Binder changes and their predicted effects against a CinA family protein

The target is a bacterial CinA family protein: MQDLLPRAERISRLLKQRGDTIVVAESSTGGLVSAALLAMPGASAYFLGGAIVYTQTARKVLIDLADISALGLLAATEPYARLLAQTARERFASTWALAESGATGPMGNRYGDAPGHCCLAVTGPVERALTLETGDRDRVANMRVFSAAALDLLAQALSS

The starting minibinder was: MESDEEQLRRILEEAVESGDFELKDLDDDAHYEDFAEYAEERGVPVGKGYNILFDKVFEELKNQ

The predicted pose of the binder on its target:
């Protein structure tokens, strides 16, 4: 958590200066990205909300993405992370959205990705995506690394 | 000696019979990953290629 706060502070200043809003859609990070952005005083100026889209139930109930396999998509891919971000952005009518989908561990996912695999997407005035591999099976360590990488990708998009 | 496929089938059948897992839930990525941990604890090799082996066994059991 502590490593996320300096990142969130920088992002909060950038979003406030721009007058922009953001929504976050997380999967394996479990809400750490949203918590970091919310932890900044005055977060209501930019933070519209967050969703933890971890199970198929959550995906349907929270974001209304019923069957991604029917769309030809797999979880924990850049195309899926982009769709998740785009869908959240549309539903919230936010300026930005940030999405995460990955495999924190200790097991790999059904699609052959190893633990420590993460796909990230930023949508808004600037579009960015990133895939990273930590090589680590430690679930909680990966949640932290994925969250830091998500905030870094957002900061890059905000600064471009 | 029991093949990896035979071992996985036995363990998946046992998990469903005991109520530890429900077959209908294992299409969900979260439940798949939980079962992979359950299987590893019981001696199933869950490294490279496990996902393909799981999908084969899972589809066979769904069609019984």
């Amino acid at each position: 958590m502590q490593d996320l706060l300096p990142r969130a502070e920088r992002i909060s200043r950038l979003l406030k200066q721009r007058g922009d809003t953001i929504v976050v859609a997380e999967s394996s990070t479990g809400g750490l990205v949203s918590a970091a952005l919310l932890a900044m005083p005055g977060a209501s100026a930019y933070f519209l909300g967050g969703a933890i889209v971890y199970t198929q139930t959550a995906r349907k109930v929270l974001i209304d993405l019923a069957d991604i396999s029917a769309l030809g998509l797999l979880a924990a891919t850049e195309p899926y992370a982009r769709l998740l971000a785009q869908t959240a952005r549309e539903r919230f009518a936010s300026t930005w959205a940030l999405a995460e989908s990955g495999a924190t561990g200790p097991m790999g996912n059904r699609y052959g990705d190893a633990p420590g695999h993460c796909c990230l997407a930023v949508t808004g005035p600037v579009e960015r995506a990133l895939t990273l591999e930590t090589g680590d099976r430690d679930r909680v360590a990966n949640m932290r690394v994925f969250s830091a990488a998500a905030l870094d990708l957002l900061a890059q998009a905000l600064s471009s | 000696m029991e093949s990896d496929e035979e071992q996985l089938r036995r363990i998946l059948e046992e998990a469903v019979e005991s109520g530890d897992f429900e077959l209908k839930d294992l299409d969900d990525d979260a439940h798949y990953e939980d079962f992979a941990e359950y299987a590893e604890e019981r001696g199933v090799p869950v490294g490279k290629g496990y996902n393909i082996l799981f999908d084969k066994v899972f589809e066979e059991l769904k069609n019984q």

All structures and binding effects described here were computed, not measured.

In the first trial, the binder bearing A36K/N51Q was predicted to underperform the parent sequence, meaning the best design so far. In binder helix 2, Lys36 still lay against target Met107, as alanine had. In helix 3, Gln51 still touched target Arg110 and hydrogen bonded to its backbone. Binder Glu37 even gained contact with target Pro106, so the contacts did not explain the loss. Neither change was kept.

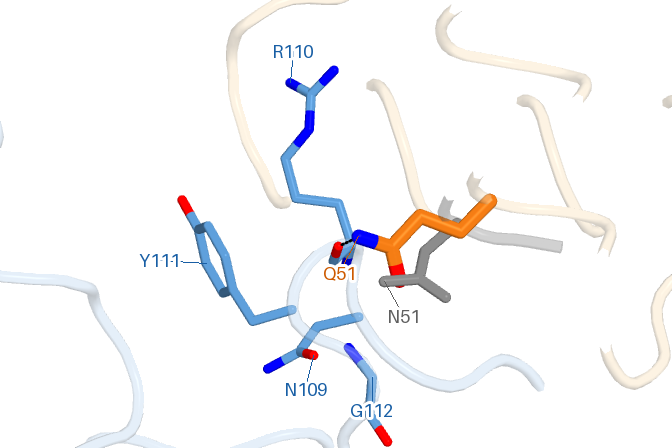
N51Q beside target Asn109, Arg110, Tyr111 and Gly112, with the old side chain gray, the new one orange and target residues blue. Throughout, dashed lines are the polar contacts of just the one model drawn; some don't hold up in repeat predictions, and the text doesn't count them.

With D27W/D28L, binding was expected to be severely compromised. In the parent's loop, Asp27 formed a salt bridge with target Arg110 and used its backbone to hydrogen bond to target Gln56 and Arg110. Binder Asp28 rested against target Thr55 and Gln56, hydrogen bonding to the latter's backbone. The variant had no reliable bound structure, plausibly because hydrophobic side chains could not supply this polar chemistry.

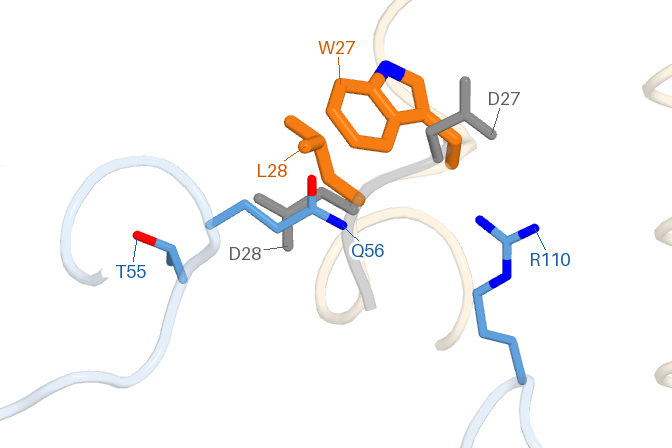
D27W/D28L with target Thr55, Gln56 and Arg110.

The predicted consequence of A36I was weakened binding. Binder Ala36 had sat against target Met107, and with isoleucine there the binder could not be placed with confidence. Alanine's small methyl group may have let helix 2 approach the methionine more closely than a branched side chain could.

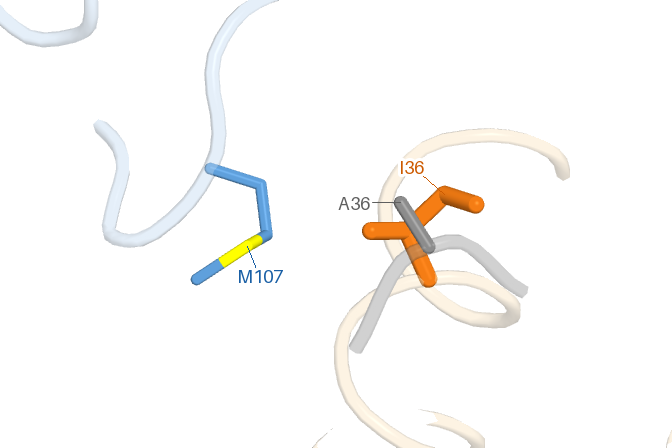
A36I next to target Met107.

As modelled, D27L/F58I strongly disfavored complex formation. Both original residues engaged target Arg110, Asp27 through its charge and backbone, and Phe58 by packing from helix 3. No dependable pose emerged. Losing the carboxylate or the aromatic ring could have left the arginine poorly held, but the trial did not separate the two.

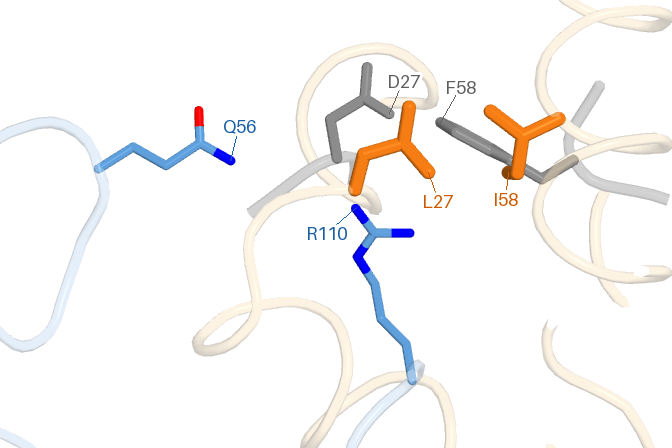
D27L/F58I with target Gln56 and Arg110.

Given F54L, the binder was predicted to bind the target far worse. Phe54, in binder helix 3, only grazed target Arg110, so direct contact did not account for the drop or for the variant's uncertain placement. The ring may instead have supported the binder's own fold near the arginine.

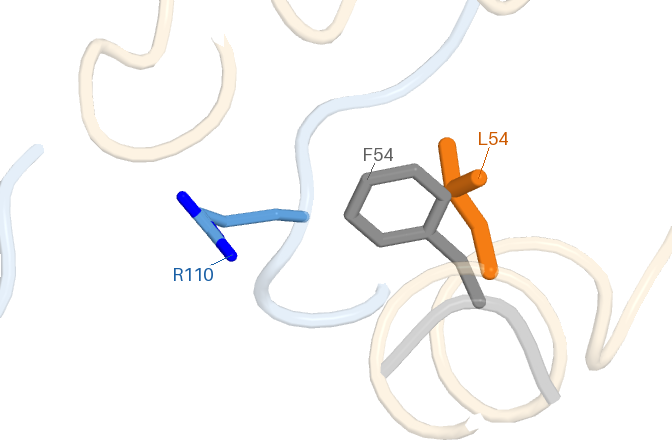
F54L near target Arg110.

The binder bearing D55Y underperformed the parent sequence in the predictions. Asp55 in helix 3 had formed a salt bridge with target Arg110, which tyrosine replaced with a hydrogen bond and packing. Binder Asp29 picked up a salt bridge to that arginine, but the backbones of binder Leu26 and Asp27 lost their hydrogen bonds to it, and binder Asp28 left target Thr55. The larger ring seemed to disturb the loop's fit.

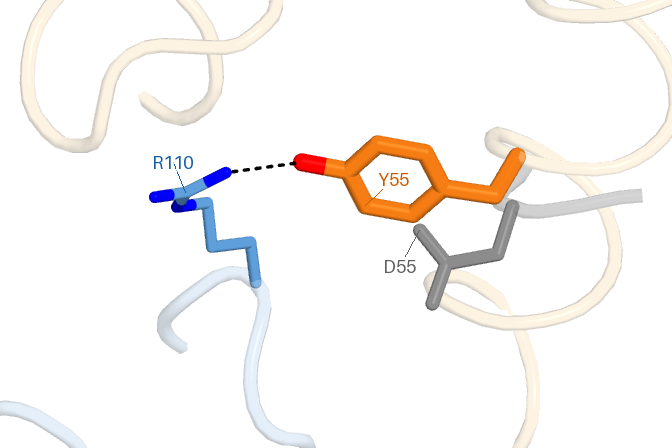
D55Y beside target Arg110.

With D28L/D29E in place, predicted binding was badly compromised. Binder Asp28 had contacted target Thr55 and Gln56, while Asp29, at the start of helix 2, had packed against and hydrogen bonded to target Tyr111. Leucine cannot make Asp28's side-chain hydrogen bond, and glutamate puts its charge farther out. Either could have mattered, and there was no trustworthy structure to inspect.

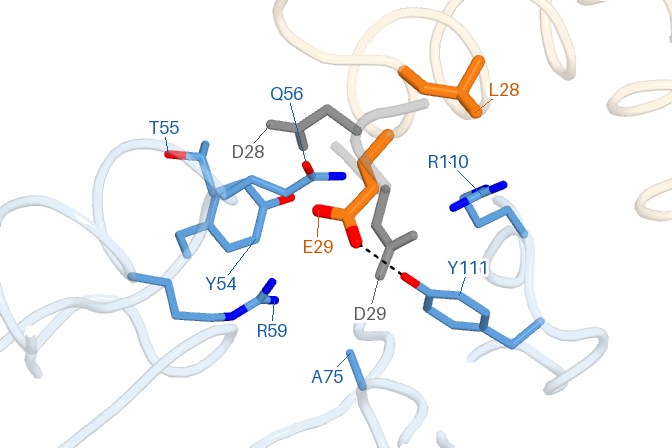
D28L/D29E with target residues including Thr55, Gln56, Arg110 and Tyr111.

The computed consequence of D29L was roughly preserved binding. Leucine gave up the hydrogen bond to target Tyr111 but lay against both that ring and target Asn109. Binder Glu37 and Asp55 gained packing with target Met107 and Arg110, respectively. Meanwhile, binder Leu26 and Asp27 lost their backbone hydrogen bonds to Arg110, and binder Glu33 left Asn109. Gains and losses apparently cancelled, and the parent sequence stayed as it was.

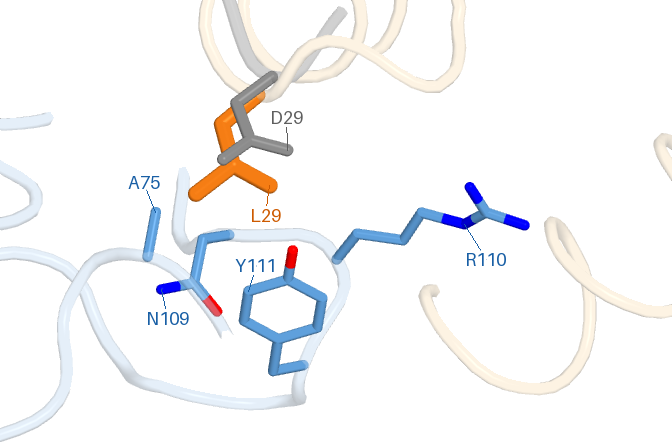
D29L among target Ala75, Asn109, Arg110 and Tyr111.

D28E/E33A was predicted to disfavor complex formation. Binder Glu28 kept the aspartate's contacts with target Thr55 and Gln56, including the hydrogen bond. In helix 2, Glu33 had leaned on target Asn109, whereas Ala33 merely brushed target Met107. That lost packing was a plausible cause, although a cost from the longer acid at position 28 could not be excluded.

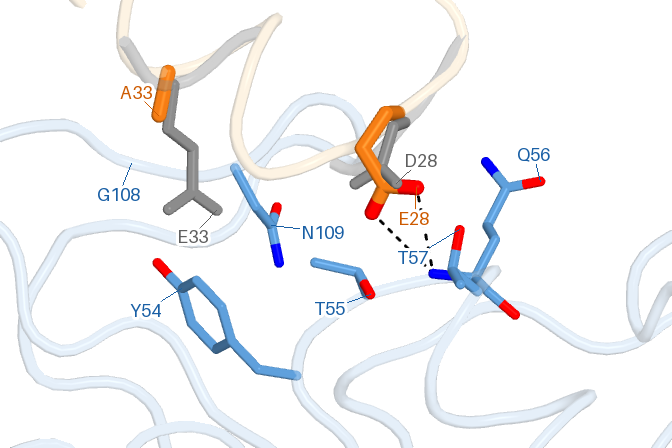
D28E/E33A with target residues including Thr55, Gln56, Gly108 and Asn109.

Given L26Y/E40R, the binder was expected to bind much more weakly. Its Leu26 backbone had hydrogen bonded to target Arg110, and Glu40 in helix 2 had touched target Met107 while forming a salt bridge with target Arg137. The variant's position was unresolved. Charge reversal could have brought repulsion from Arg137, though the tyrosine might also have upset the loop.

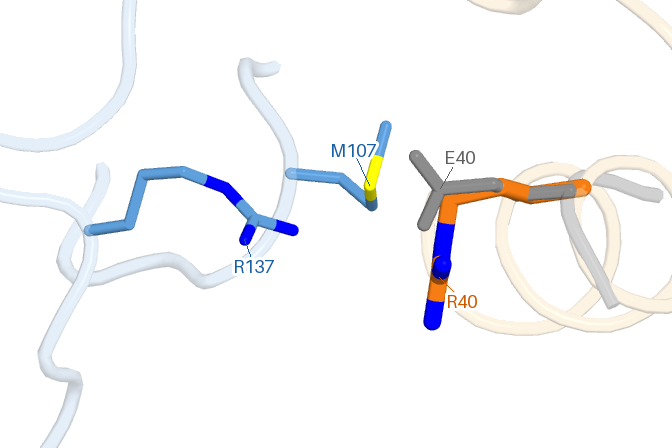
E40R with target Met107 and Arg137.

The binder bearing L26H/A36L fell far short of the parent sequence in predicted binding. Without a reliable pose, the fate of the Leu26 backbone bond to target Arg110 and the Ala36 contact with target Met107 was unknown. Crowding at position 36 would agree with A36I, but histidine could also have reshaped the binder's loop.

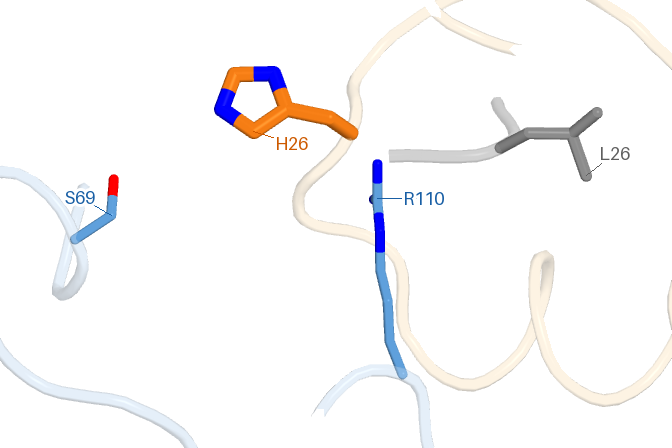
L26H laid onto the earlier design's pose, with target Ser69 and Arg110.

With D27N/D28S, binding was expected to be greatly compromised. Both replacements were polar but neutral. Asparagine could not reproduce the salt bridge to target Arg110, and serine may have been too short to reach the backbone of target Gln56. No convincing complex was found, suggesting that polarity alone was not enough for this pair of loop positions.

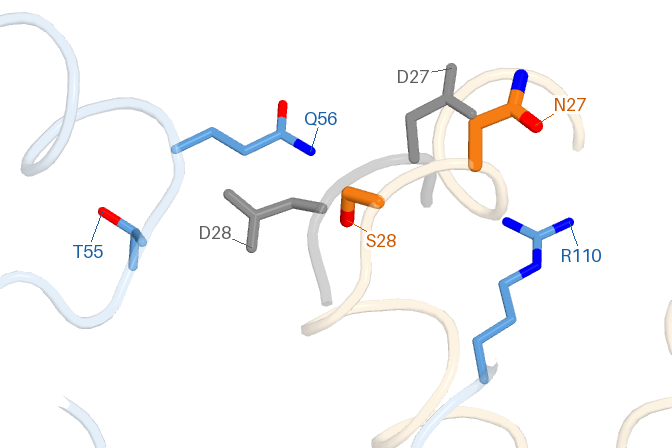
D27N/D28S beside target Thr55, Gln56 and Arg110.

The predicted consequence of H31F/V46T was strengthened binding. Position 31 in binder helix 2 made no steady target contact as either histidine or phenylalanine. In a binder loop, Thr46 lay against target Met107 as the similarly shaped valine had, and binder Glu37 now met that methionine too. Helix 2 may have settled better against the target, but neither change could be credited alone. Both entered the parent sequence.

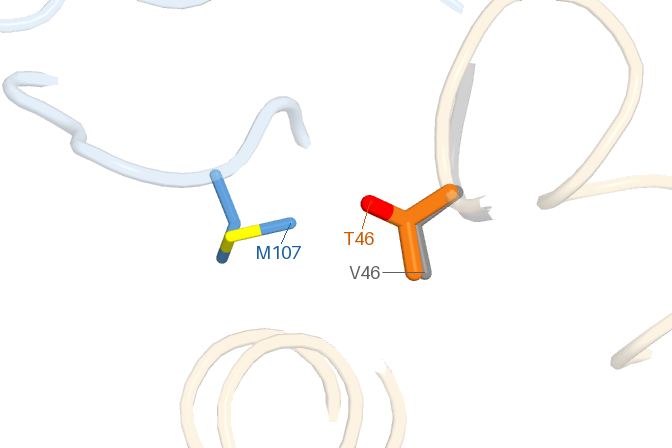
V46T next to target Met107.

On this new parent, D28I/A36V strongly disfavored complex formation in the predictions, leaving the bound arrangement uncertain. Isoleucine removed the carboxylate that had bonded to the backbone of target Gln56, and valine added a branch where alanine had fitted against target Met107. Valine also suits helices less well than alanine, so several explanations were possible.

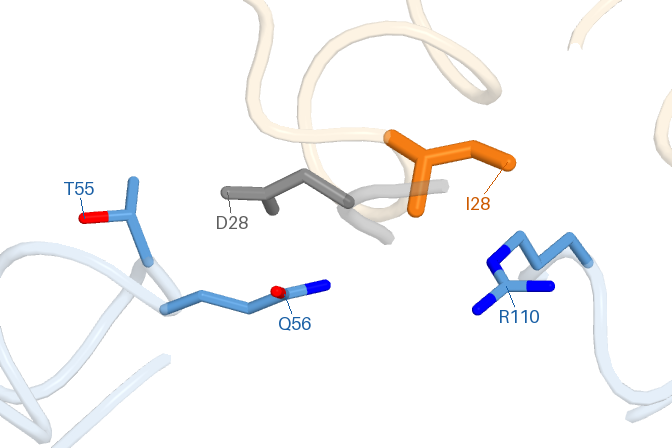
D28I with target Thr55, Gln56 and Arg110.

Given F54D, the binder was predicted to bind far worse, and it could not be reliably positioned. As with F54L, the slight contact between binder Phe54 and target Arg110 explained little. That both a smaller hydrophobic residue and a charged one fared so poorly suggested a structural role for the ring.

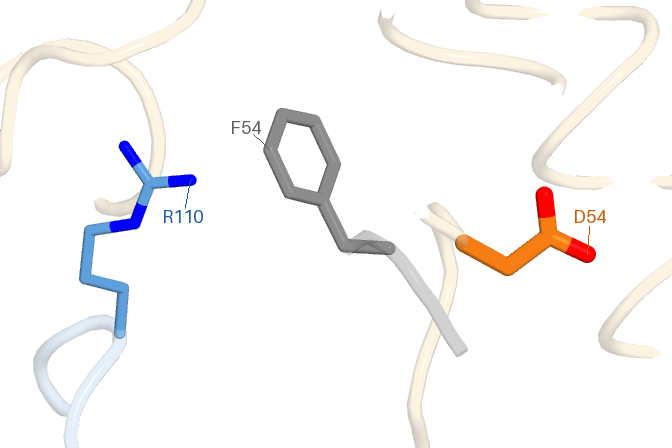
F54D laid onto the earlier design's pose, near target Arg110.

The binder bearing E59K was predicted to outperform the parent sequence. Neither glutamate nor lysine at this helix 3 position touched the target consistently, but the salt bridge with target Arg110 passed from binder Asp55 to binder Asp29. The benefit was presumably indirect, perhaps from better charge balance on an acidic binder, and the contacts did not settle it. E59K was carried forward.

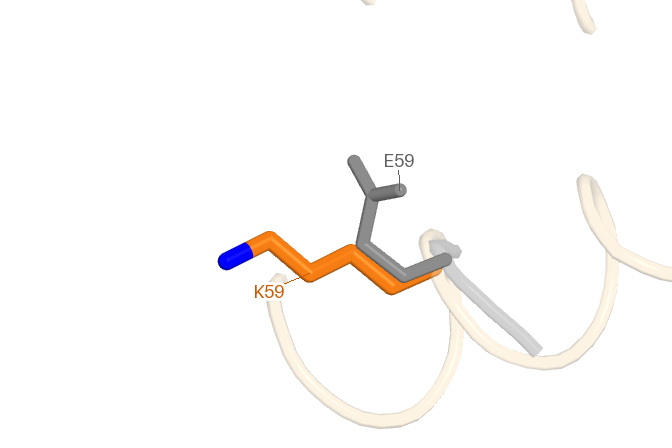
E59K, with no target residue close enough to be drawn.

With E33K/E37Y added, binding was expected to improve. In binder helix 2, Lys33 kept the contact with target Asn109 and extended it to Gly108, while Tyr37 kept the contact with target Met107 and added Pro106. An aromatic ring suits proline and methionine, so broader packing may have helped, though neither change was tested alone. Binder Asp29 traded its Arg110 salt bridge and Tyr111 hydrogen bond for contact with target Asn109 and a hydrogen bond to the target's Arg110 backbone, while binder Asp27 regained a salt bridge to that arginine. Both changes were kept.

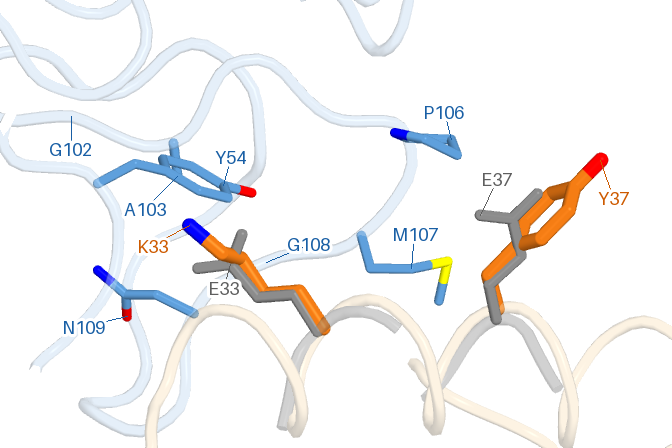
E33K/E37Y with target residues including Pro106, Met107, Gly108 and Asn109.

As modelled, A30Y strongly disfavored complex formation. Ala30, early in binder helix 2, had rested against target Tyr54, and tyrosine touched both Tyr54 and target Thr55. Despite the added contact, the ring was probably too large for a spot where the two proteins approached closely. Alanine was retained.

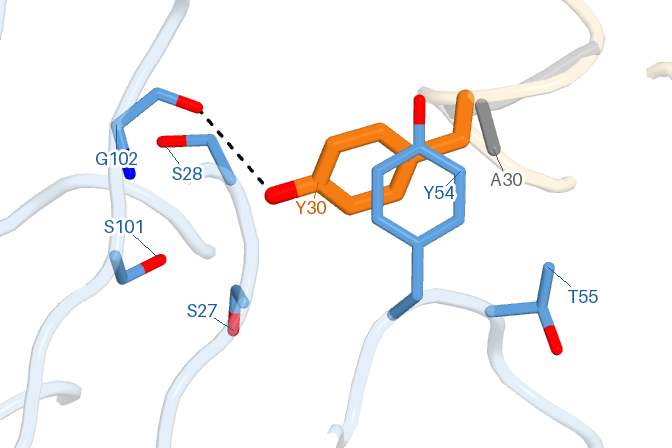
A30Y with target residues including Tyr54, Thr55, Ser101 and Gly102.

The best design overall carried H31F/E33K/E37Y/V46T/E59K and was predicted to bind far better than the start, with a confidently modelled interface. Its sequence was: MESDEEQLRRILEEAVESGDFELKDLDDDAFYKDFAYYAEERGVPTGKGYNILFDKVFKELKNQ

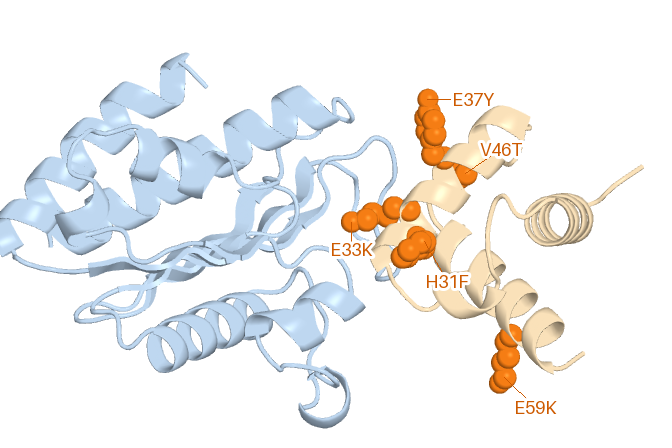
The final complex, with the target pale blue, the binder pale orange and side chains that differ from the start as orange spheres.

Against this target, the predictions favored a binder that surrounded target Arg110, using the acids Asp27 and Asp55, the backbone of Leu26 and Asp27, and packing from Tyr32. Binder Asn51 and Asp29 bonded to the arginine's backbone, although position 29 had also tolerated leucine. Acids appeared to suit binder position 28, against target Thr55 and Gln56, and position 40, opposite target Arg137. Along the target loop from Pro106 to Asn109, the favored binder combined a long Lys33, a small Ala36, an aromatic Tyr37 and a compact Thr46, with Phe31 and Lys59 outside the interface.

The predictions argued against enlarging binder Ala30 or Ala36, replacing Phe54, or putting tyrosine in place of Asp55. Removing the acid at binder position 27, 28 or 40 also looked costly, though that evidence came only from paired changes.